# Nanobody design against a bacterial carboxymuconolactone decarboxylase-like domain-containing protein

Target sequence: MREADDKVARGKERIEAMGKAFFVEALERNDAEMLKQMESLQDWAGRDGALLARIKTLMSLLGDAILGHAEGVRAIAQRARDQGATEQEIAETVRMAFLCAGLPGLVTGTHAFGK

Starting nanobody, numbered sequentially like the target: QVQLVESGGGLVQAGGSLRLSCAASGRTSSIDVMGWFRQAPGKEREIVGAIFPKSGVTYYADSVRGRVTISRDYAQNTVYLQMNSLKPEDTAVYYCAALRLFLGSSLKDPYWYQYWGQGTQVTVSS

Backbone model:
Amino acid sequence: MREADDKVARGKERIEAMGKAFFVEALERNDAEMLKQMESLQDWAGRDGALLARIKTLMSLLGDAILGHAEGVRAIAQRARDQGATEQEIAETVRMAFLCAGLPGLVTGTHAFGK
Amino acid sequence: QVQLVESGGGLVQAGGSLRLSCAASGRTSSIDVMGWFRQAPGKEREIVGAIFPKSGVTYYADSVRGRVTISRDYAQNTVYLQMNSLKPEDTAVYYCAALRLFLGSSLKDPYWYQYWGQGTQVTVSS
Repeated sequence: MREADDKVARGKERIEAMGKAFFVEALERNDAEMLKQMESLQDWAGRDGALLARIKTLMSLLGDAILGHAEGVRAIAQRARDQGATEQEIAETVRMAFLCAGLPGLVTGTHAFGK
Repeated sequence: QVQLVESGGGLVQAGGSLRLSCAASGRTSSIDVMGWFRQAPGKEREIVGAIFPKSGVTYYADSVRGRVTISRDYAQNTVYLQMNSLKPEDTAVYYCAALRLFLGSSLKDPYWYQYWGQGTQVTVSS
């Protein structure tokens, strides 16, 4: 995040302090339907179906590994564990990060094992 | 929609202890992470630590390592921040926040936490 928009950023920080994230407030103000649909799609697409929610969470872990989001990988791996994912299932997801994105995917994916 | 209410702030002497509480209500089943943040005057809001309420797994910022403990009462939708060995530099408004994880989210970045409490002041006198 750049500080080039410091006046706007400080106003956004004040809005966050009033109980909602900047992007939630921004969507509520500028496209409330998108916020509603985002939450509905998360619920609908993320629940058990042909793929269990645990598997969908592992797919999201793979997505963050491919995109290079190490902190996201660590957090989503814990969500997967909370949903019953085994360490072997997580390890196999990290193997897929190598197949999908090569060494950068694998390296980022190893944050799933970190403390 | 989720509502968060902090409590337990106050004035404490350096070296003392304080326990903050954050009660969550509303759509709490969608919350993956509860975070504790603080903001001292003139400074950016920074993470203190976070907890995954379902499992109890925690993360702590280096600046408070060894001095704080985050715990939860999952049945009551409440998380706690126990702070020990308090220093004047711990003086800040402390915020509780809730995060539903998205791709690209970070436990440390307040930007991604969707819902926030109003804050509770902690003042540590020397």

All structures and binding effects were predicted by computer, not measured.

## 1. p.Ser105Trp/p.Tyr115Phe

In the nanobody's CDR3, Ser105 grazed the target's Glu71 and Gly72, and Tyr115 grazed its Gly19 and Glu39. The predicted outcome, against the starting design, was a large loss of affinity. No reliable complex emerged. Tryptophan may have been too bulky, or the tyrosine hydroxyl may have mattered.

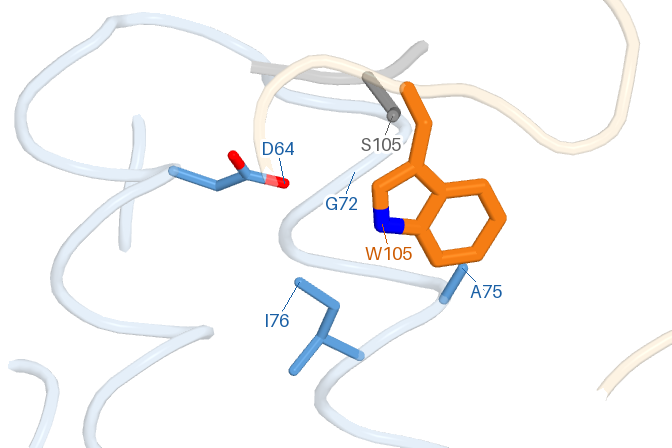
p.Ser105Trp near target Asp64, Gly72, Ala75 and Ile76, with the old side chain gray, the new one orange and target residues blue. In every panel, a dashed line is a polar contact in that particular model; the description keeps to bonds found in a majority of the models.

## 2. p.Phe52Leu

Phe52 of CDR2 rested on the target's helical residues Ala75 and Gln78. After the change, predicted affinity was much lower. The nanobody found no convincing placement, suggesting that this surface needed a broad, flat ring and that hydrophobicity alone was insufficient.

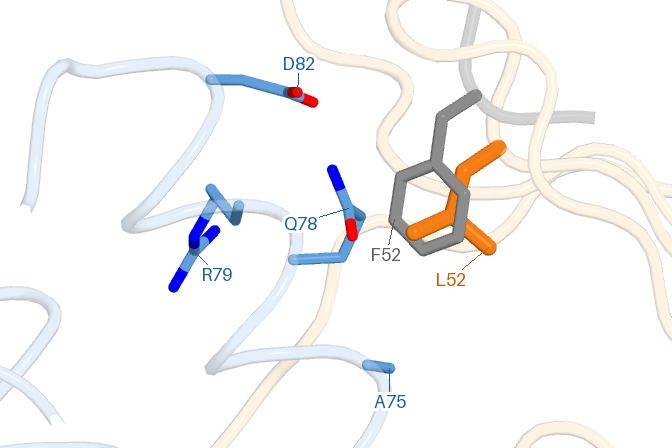
p.Phe52Leu beside target Ala75, Gln78, Arg79 and Asp82.

## 3. p.Phe52Lys/p.Ser106Tyr

Phe52 was replaced again, along with CDR3's Ser106, which hydrogen-bonded to and leaned on target Glu71. With both changes in place, modelled binding fell sharply. The pose was uncertain. Losing the ring could have sufficed, though tyrosine may also have crowded Glu71.

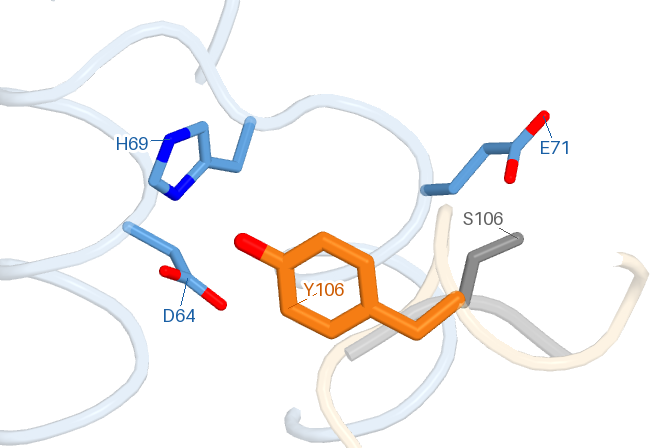
p.Ser106Tyr, overlaid on the earlier pose, near target Asp64, His69 and Glu71.

## 4. p.Arg27Glu

Arg27 of CDR1 formed a salt bridge with target Asp43. The prediction was a large loss of affinity. No dependable pose remained, probably because the charge reversal turned attraction into repulsion near the target's acidic Glu39 and Asp43.

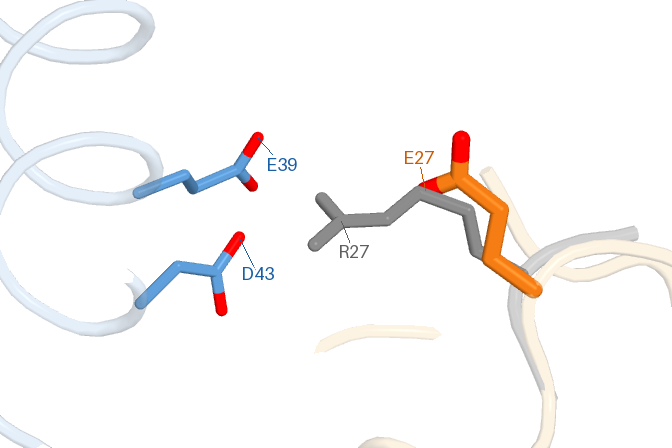
p.Arg27Glu with target Glu39 and Asp43.

## 5. p.Phe102Leu/p.Leu103Tyr

In CDR3, Phe102 lay against target Met38 and Gln42, and Leu103 against target Gly63 and Asp64. After these changes, computed affinity was lower. Leu102 only brushed the target's Phe23 and Gln42, while Tyr103 packed against and hydrogen-bonded to its Ser60. Thinner packing at 102 or extra bulk at 103 could have been responsible.

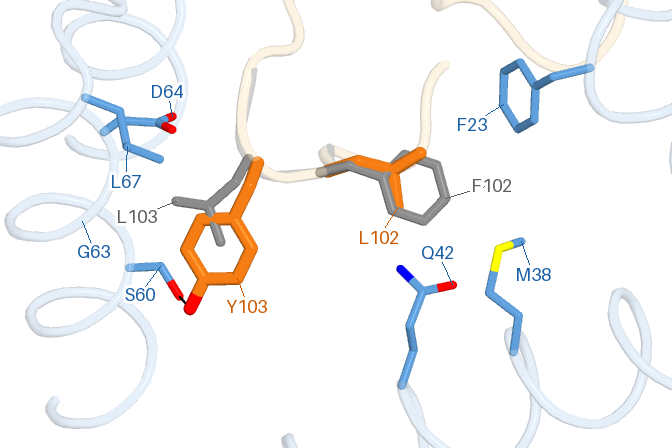
p.Phe102Leu/p.Leu103Tyr among target Phe23, Met38, Gln42, Ser60, Gly63 and Asp64.

## 6. p.Ser55Asp/p.Gly104Val

CDR2's Ser55 hydrogen-bonded to target Asp82, and the backbone of CDR3's Gly104 to target Asp64. With this pair, predicted binding dropped steeply. The complex could not be modelled reliably. Aspartate may have repelled Asp82, and branched valine may not have fitted a space suited to glycine.

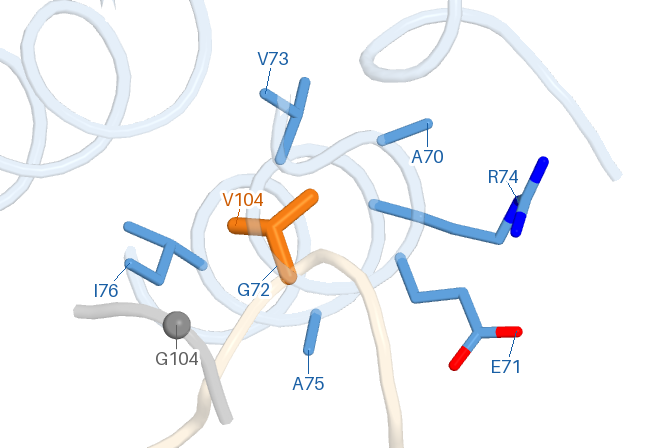
p.Gly104Val, overlaid on the earlier pose, against the target stretch from Ala70 to Ile76.

## 7. p.Val57Thr/p.Gln114Phe

Val57 of CDR2 touched target Gln78. Gln114 of CDR3 sat on the target's Phe23 and Val24 and shared a backbone hydrogen bond with its Ala21. The computed result was a loss of affinity.

Both positions kept their contacts. Thr57 added a hydrogen bond to Gln78, Phe114 reached target Met38, and the nanobody's Arg100 and Leu101 gained hydrogen bonds to target Gln42. These additions left the loss unexplained.

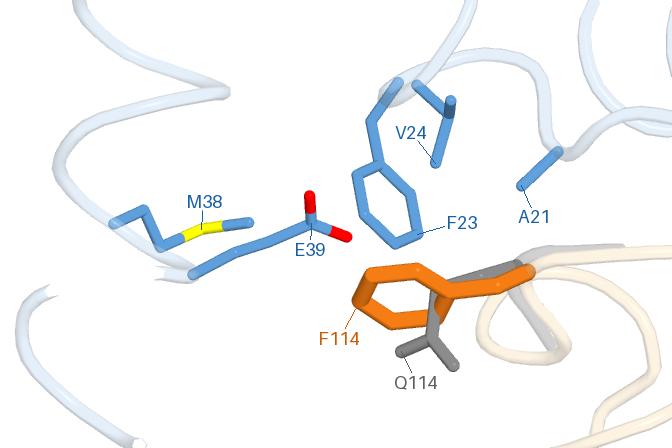
p.Gln114Phe beside target Ala21, Phe23, Val24 and Met38.

## 8. p.Asp32Ser/p.Leu101Tyr/p.Trp112Leu

CDR1's Asp32 formed a salt bridge with target Arg79. In CDR3, Leu101 packed against target Ala75 and Arg79, and Trp112 skimmed target Phe23. After the changes, expected affinity was far lower. No credible pose was found. The missing charge pair and a bulkier residue at 101 were plausible causes, but neither was tested alone.

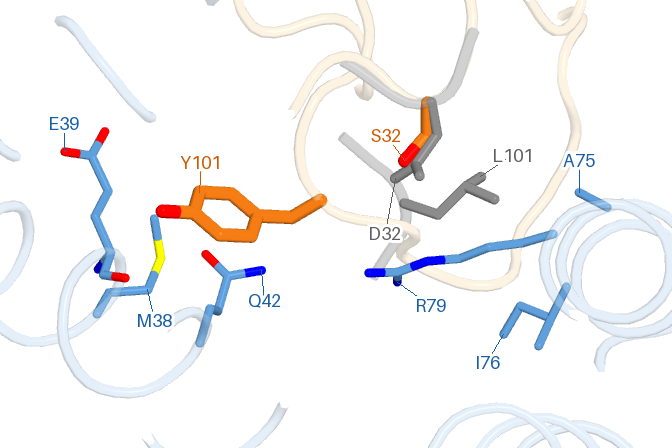
p.Asp32Ser and p.Leu101Tyr, overlaid on the earlier pose, near target Gln42, Ala75, Ile76 and Arg79.

## 9. p.Ser30Arg/p.Leu103Ser

Ser30 of CDR1 had no lasting target contact, while Leu103 lay on target Gly63 and Asp64. With these changes in place, predicted binding rose, and the variant replaced the starting design as the current lead.

Arg30 packed against the target's Glu39, hydrogen-bonded to its Gln42 and formed a salt bridge with its Asp43. Ser103 hydrogen-bonded to target Asp64, although the nanobody's Arg100 and Phe102 stopped packing on Gln42. Both new side chains seemed suited to their acidic surroundings, and their contributions could not be separated.

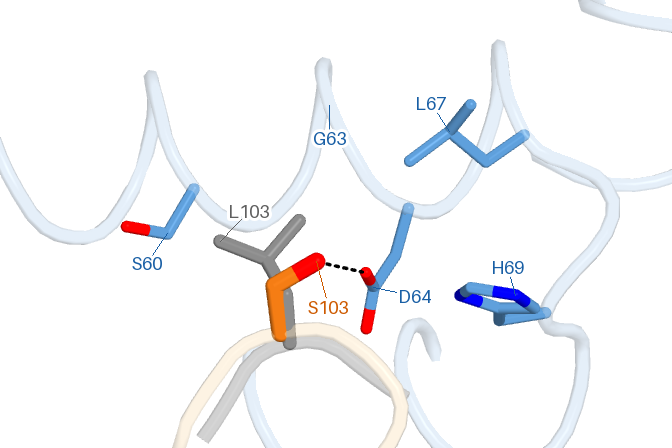
p.Leu103Ser near target Ser60, Gly63, Asp64 and His69.

## 10. p.Phe52Ser/p.Ser103Lys/p.Tyr115Phe

In the current lead, Phe52 covered target Ala75 and Gln78, while Ser103 and Tyr115 hydrogen-bonded to target Asp64 and Glu39, respectively. The predicted outcome was a large loss of affinity. The placement was unreliable, as with every other replacement of Phe52. Losing the hydroxyls at 103 and 115 may have added to the cost.

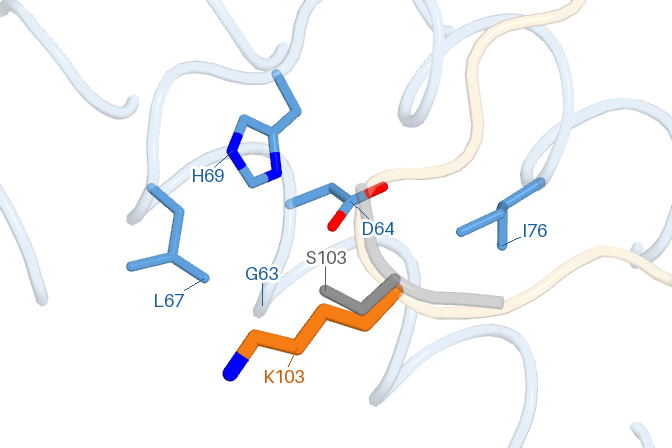
p.Ser103Lys, overlaid on the earlier pose, near target Gly63, Asp64, Leu67 and His69.

## 11. p.Ser55Leu

The nanobody's Ser55 hydrogen-bonded to target Asp82. After the change, modelled affinity was much lower. No trustworthy complex formed. Neither leucine nor the earlier aspartate would normally donate a side-chain hydrogen bond, so Asp82 probably favored a small donor here.

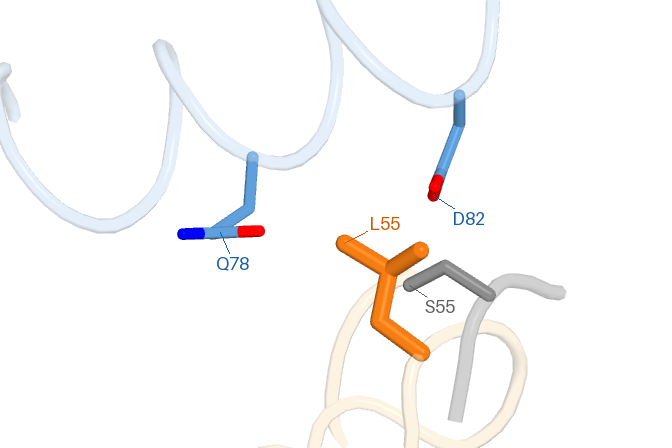
p.Ser55Leu facing target Gln78 and Asp82.

## 12. p.Leu101Met/p.Gln114Trp

Leu101 rested on target Ala75 and Arg79, and Gln114 on target Phe23 and Val24. With both replaced, computed binding fell markedly.

Met101 also reached target Ile76, and its backbone hydrogen-bonded to target Gln42 and Arg79. Trp114 extended to target Leu35 and Met38. Meanwhile, the nanobody's Arg27 switched its salt bridge from target Asp43 to Glu39, Arg30 lost its hydrogen bond to Gln42, and Lys54 stopped packing on target Asp82. The new side chains may have shifted the nanobody, though the mixed contacts gave no clear explanation.

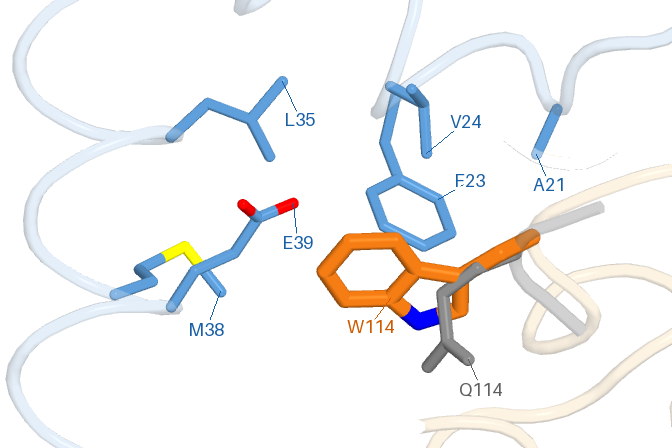
p.Gln114Trp among target Phe23, Val24, Leu35 and Met38.

## 13. p.Leu107Glu

Leu107 of CDR3 touched target Ala75. The prediction was a gain of affinity, making this the current lead. Glu107 formed a salt bridge with target Arg74, and the neighboring Lys108 began packing against that arginine. Pairing with the positive charge was apparently worth more than a small hydrophobic contact.

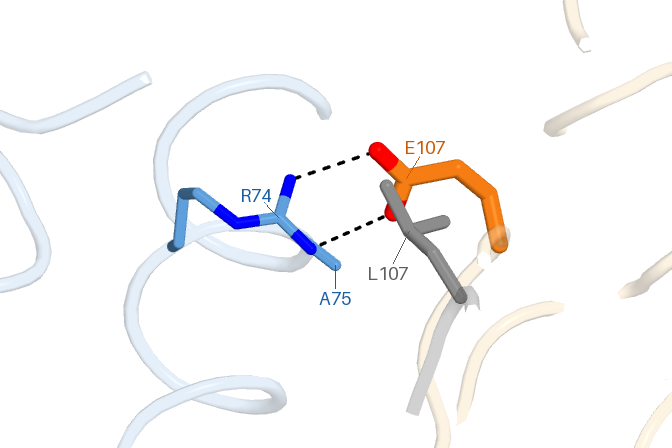
p.Leu107Glu beside target Arg74 and Ala75.

## 14. p.Ser106Leu

In the current lead, Ser106 sat against target Glu71. After the change, predicted affinity was far lower. The pose was poorly defined, as in the earlier variant carrying tyrosine here. The position probably needed a small, polar side chain beside the glutamate.

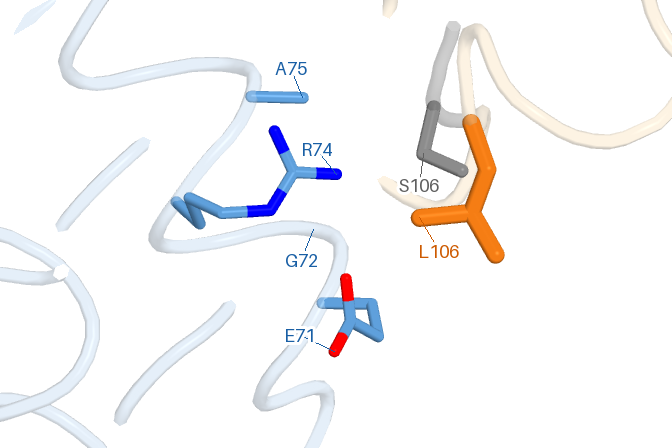
p.Ser106Leu near target Glu71, Gly72, Arg74 and Ala75.

## 15. p.Ser103Tyr

The nanobody's Ser103 hydrogen-bonded to target Asp64. With tyrosine in place, expected binding fell sharply.

Tyr103 hydrogen-bonded to the backbone of target Gly63 and packed against Gly63, Asp64, Leu67 and His69. Arg30 gained a salt bridge to target Glu39 but lost its packing there and its hydrogen bond to Gln42. The broader contact did not explain the loss, but all the tyrosine and lysine variants at 103 suggested that a small residue fitted better.

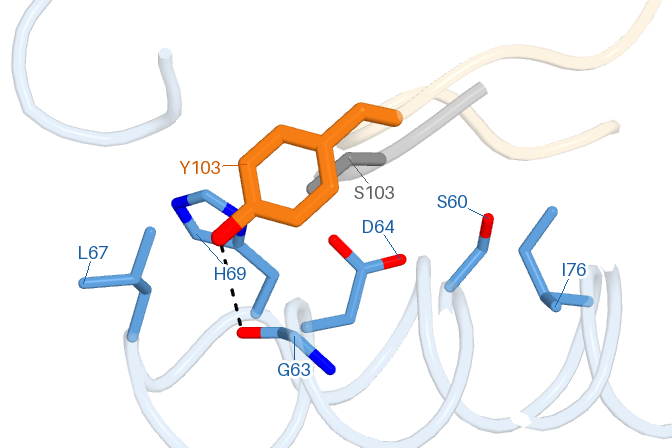
p.Ser103Tyr among target Gly63, Asp64, Leu67 and His69.

## 16. p.Ser29Phe/p.Glu107Asp/p.Tyr111Phe

CDR1's Ser29 had no stable target contact. In CDR3, Glu107 paired with target Arg74, and Tyr111 lay against Phe22 in a target loop. The predicted outcome was a gain of affinity, and the variant became the current lead.

Phe29 packed on target Asp43, and Phe111 touched target Phe23 as well as Phe22. Asp107 kept the Arg74 salt bridge despite lying near the target's like-charged Glu71, while Lys108 moved its packing from Arg74 to Glu71. Wider aromatic packing may have helped, but no change was isolated.

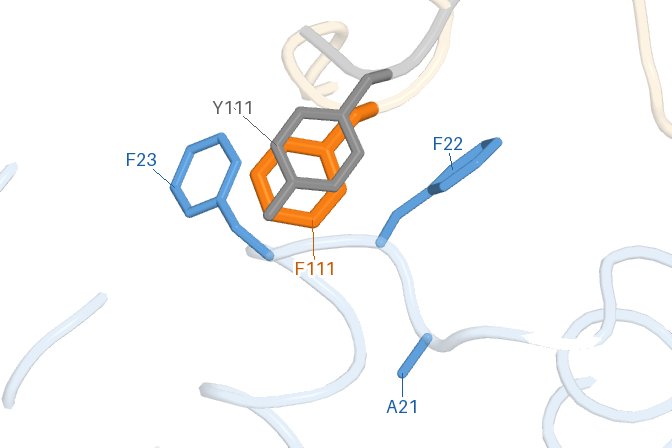
p.Tyr111Phe beside target Ala21, Phe22 and Phe23.

## The resulting design

The best design carried p.Ser29Phe/p.Ser30Arg/p.Leu103Ser/p.Leu107Asp/p.Tyr111Phe. It was predicted to bind far better than the starting nanobody, with a confidently modelled interface.

Its sequence was: QVQLVESGGGLVQAGGSLRLSCAASGRTFRIDVMGWFRQAPGKEREIVGAIFPKSGVTYYADSVRGRVTISRDYAQNTVYLQMNSLKPEDTAVYYCAALRLFSGSSDKDPFWYQYWGQGTQVTVSS

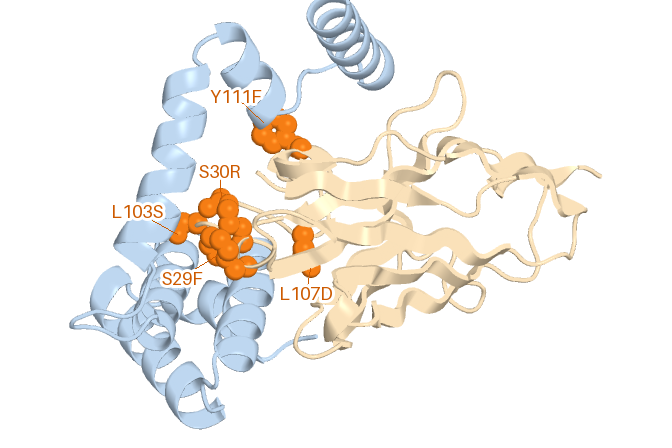
The whole final complex, with the target pale blue, the nanobody pale orange and side chains that differ from the start as orange spheres.

## What the target favored

Along the target's helix from Glu71 to Asp82, the predictions favored matched charges and closely fitted side chains. Single changes supported an aromatic ring at nanobody position 52 over Ala75 and Gln78, a small hydrogen-bond donor at 55 for Asp82, a small residue at 106 and an acid at 107 for Arg74. Nanobody Asp32 and Leu101 at target Arg79, and Lys108 at target Glu71, also stayed in the interface.

Near the target's Glu39 and Asp43, the predictions favored positive charge, supplied in the final model by Arg30 and Arg100. Beside target Asp64 they favored the compact Ser103 and Gly104, although only the glycine's backbone hydrogen bond persisted. The target's Phe22 and Phe23 attracted aromatic partners, including nanobody Phe102, Phe111, Trp112 and Trp116.

The predictions argued against an acid at nanobody position 27, removing the ring at 52, and bulk at 55, 103 or 106. Aromatics at 114 and the loss of Tyr115's hydroxyl were also suspect, but were tried only in combinations. Extra contacts alone were a poor guide to predicted affinity.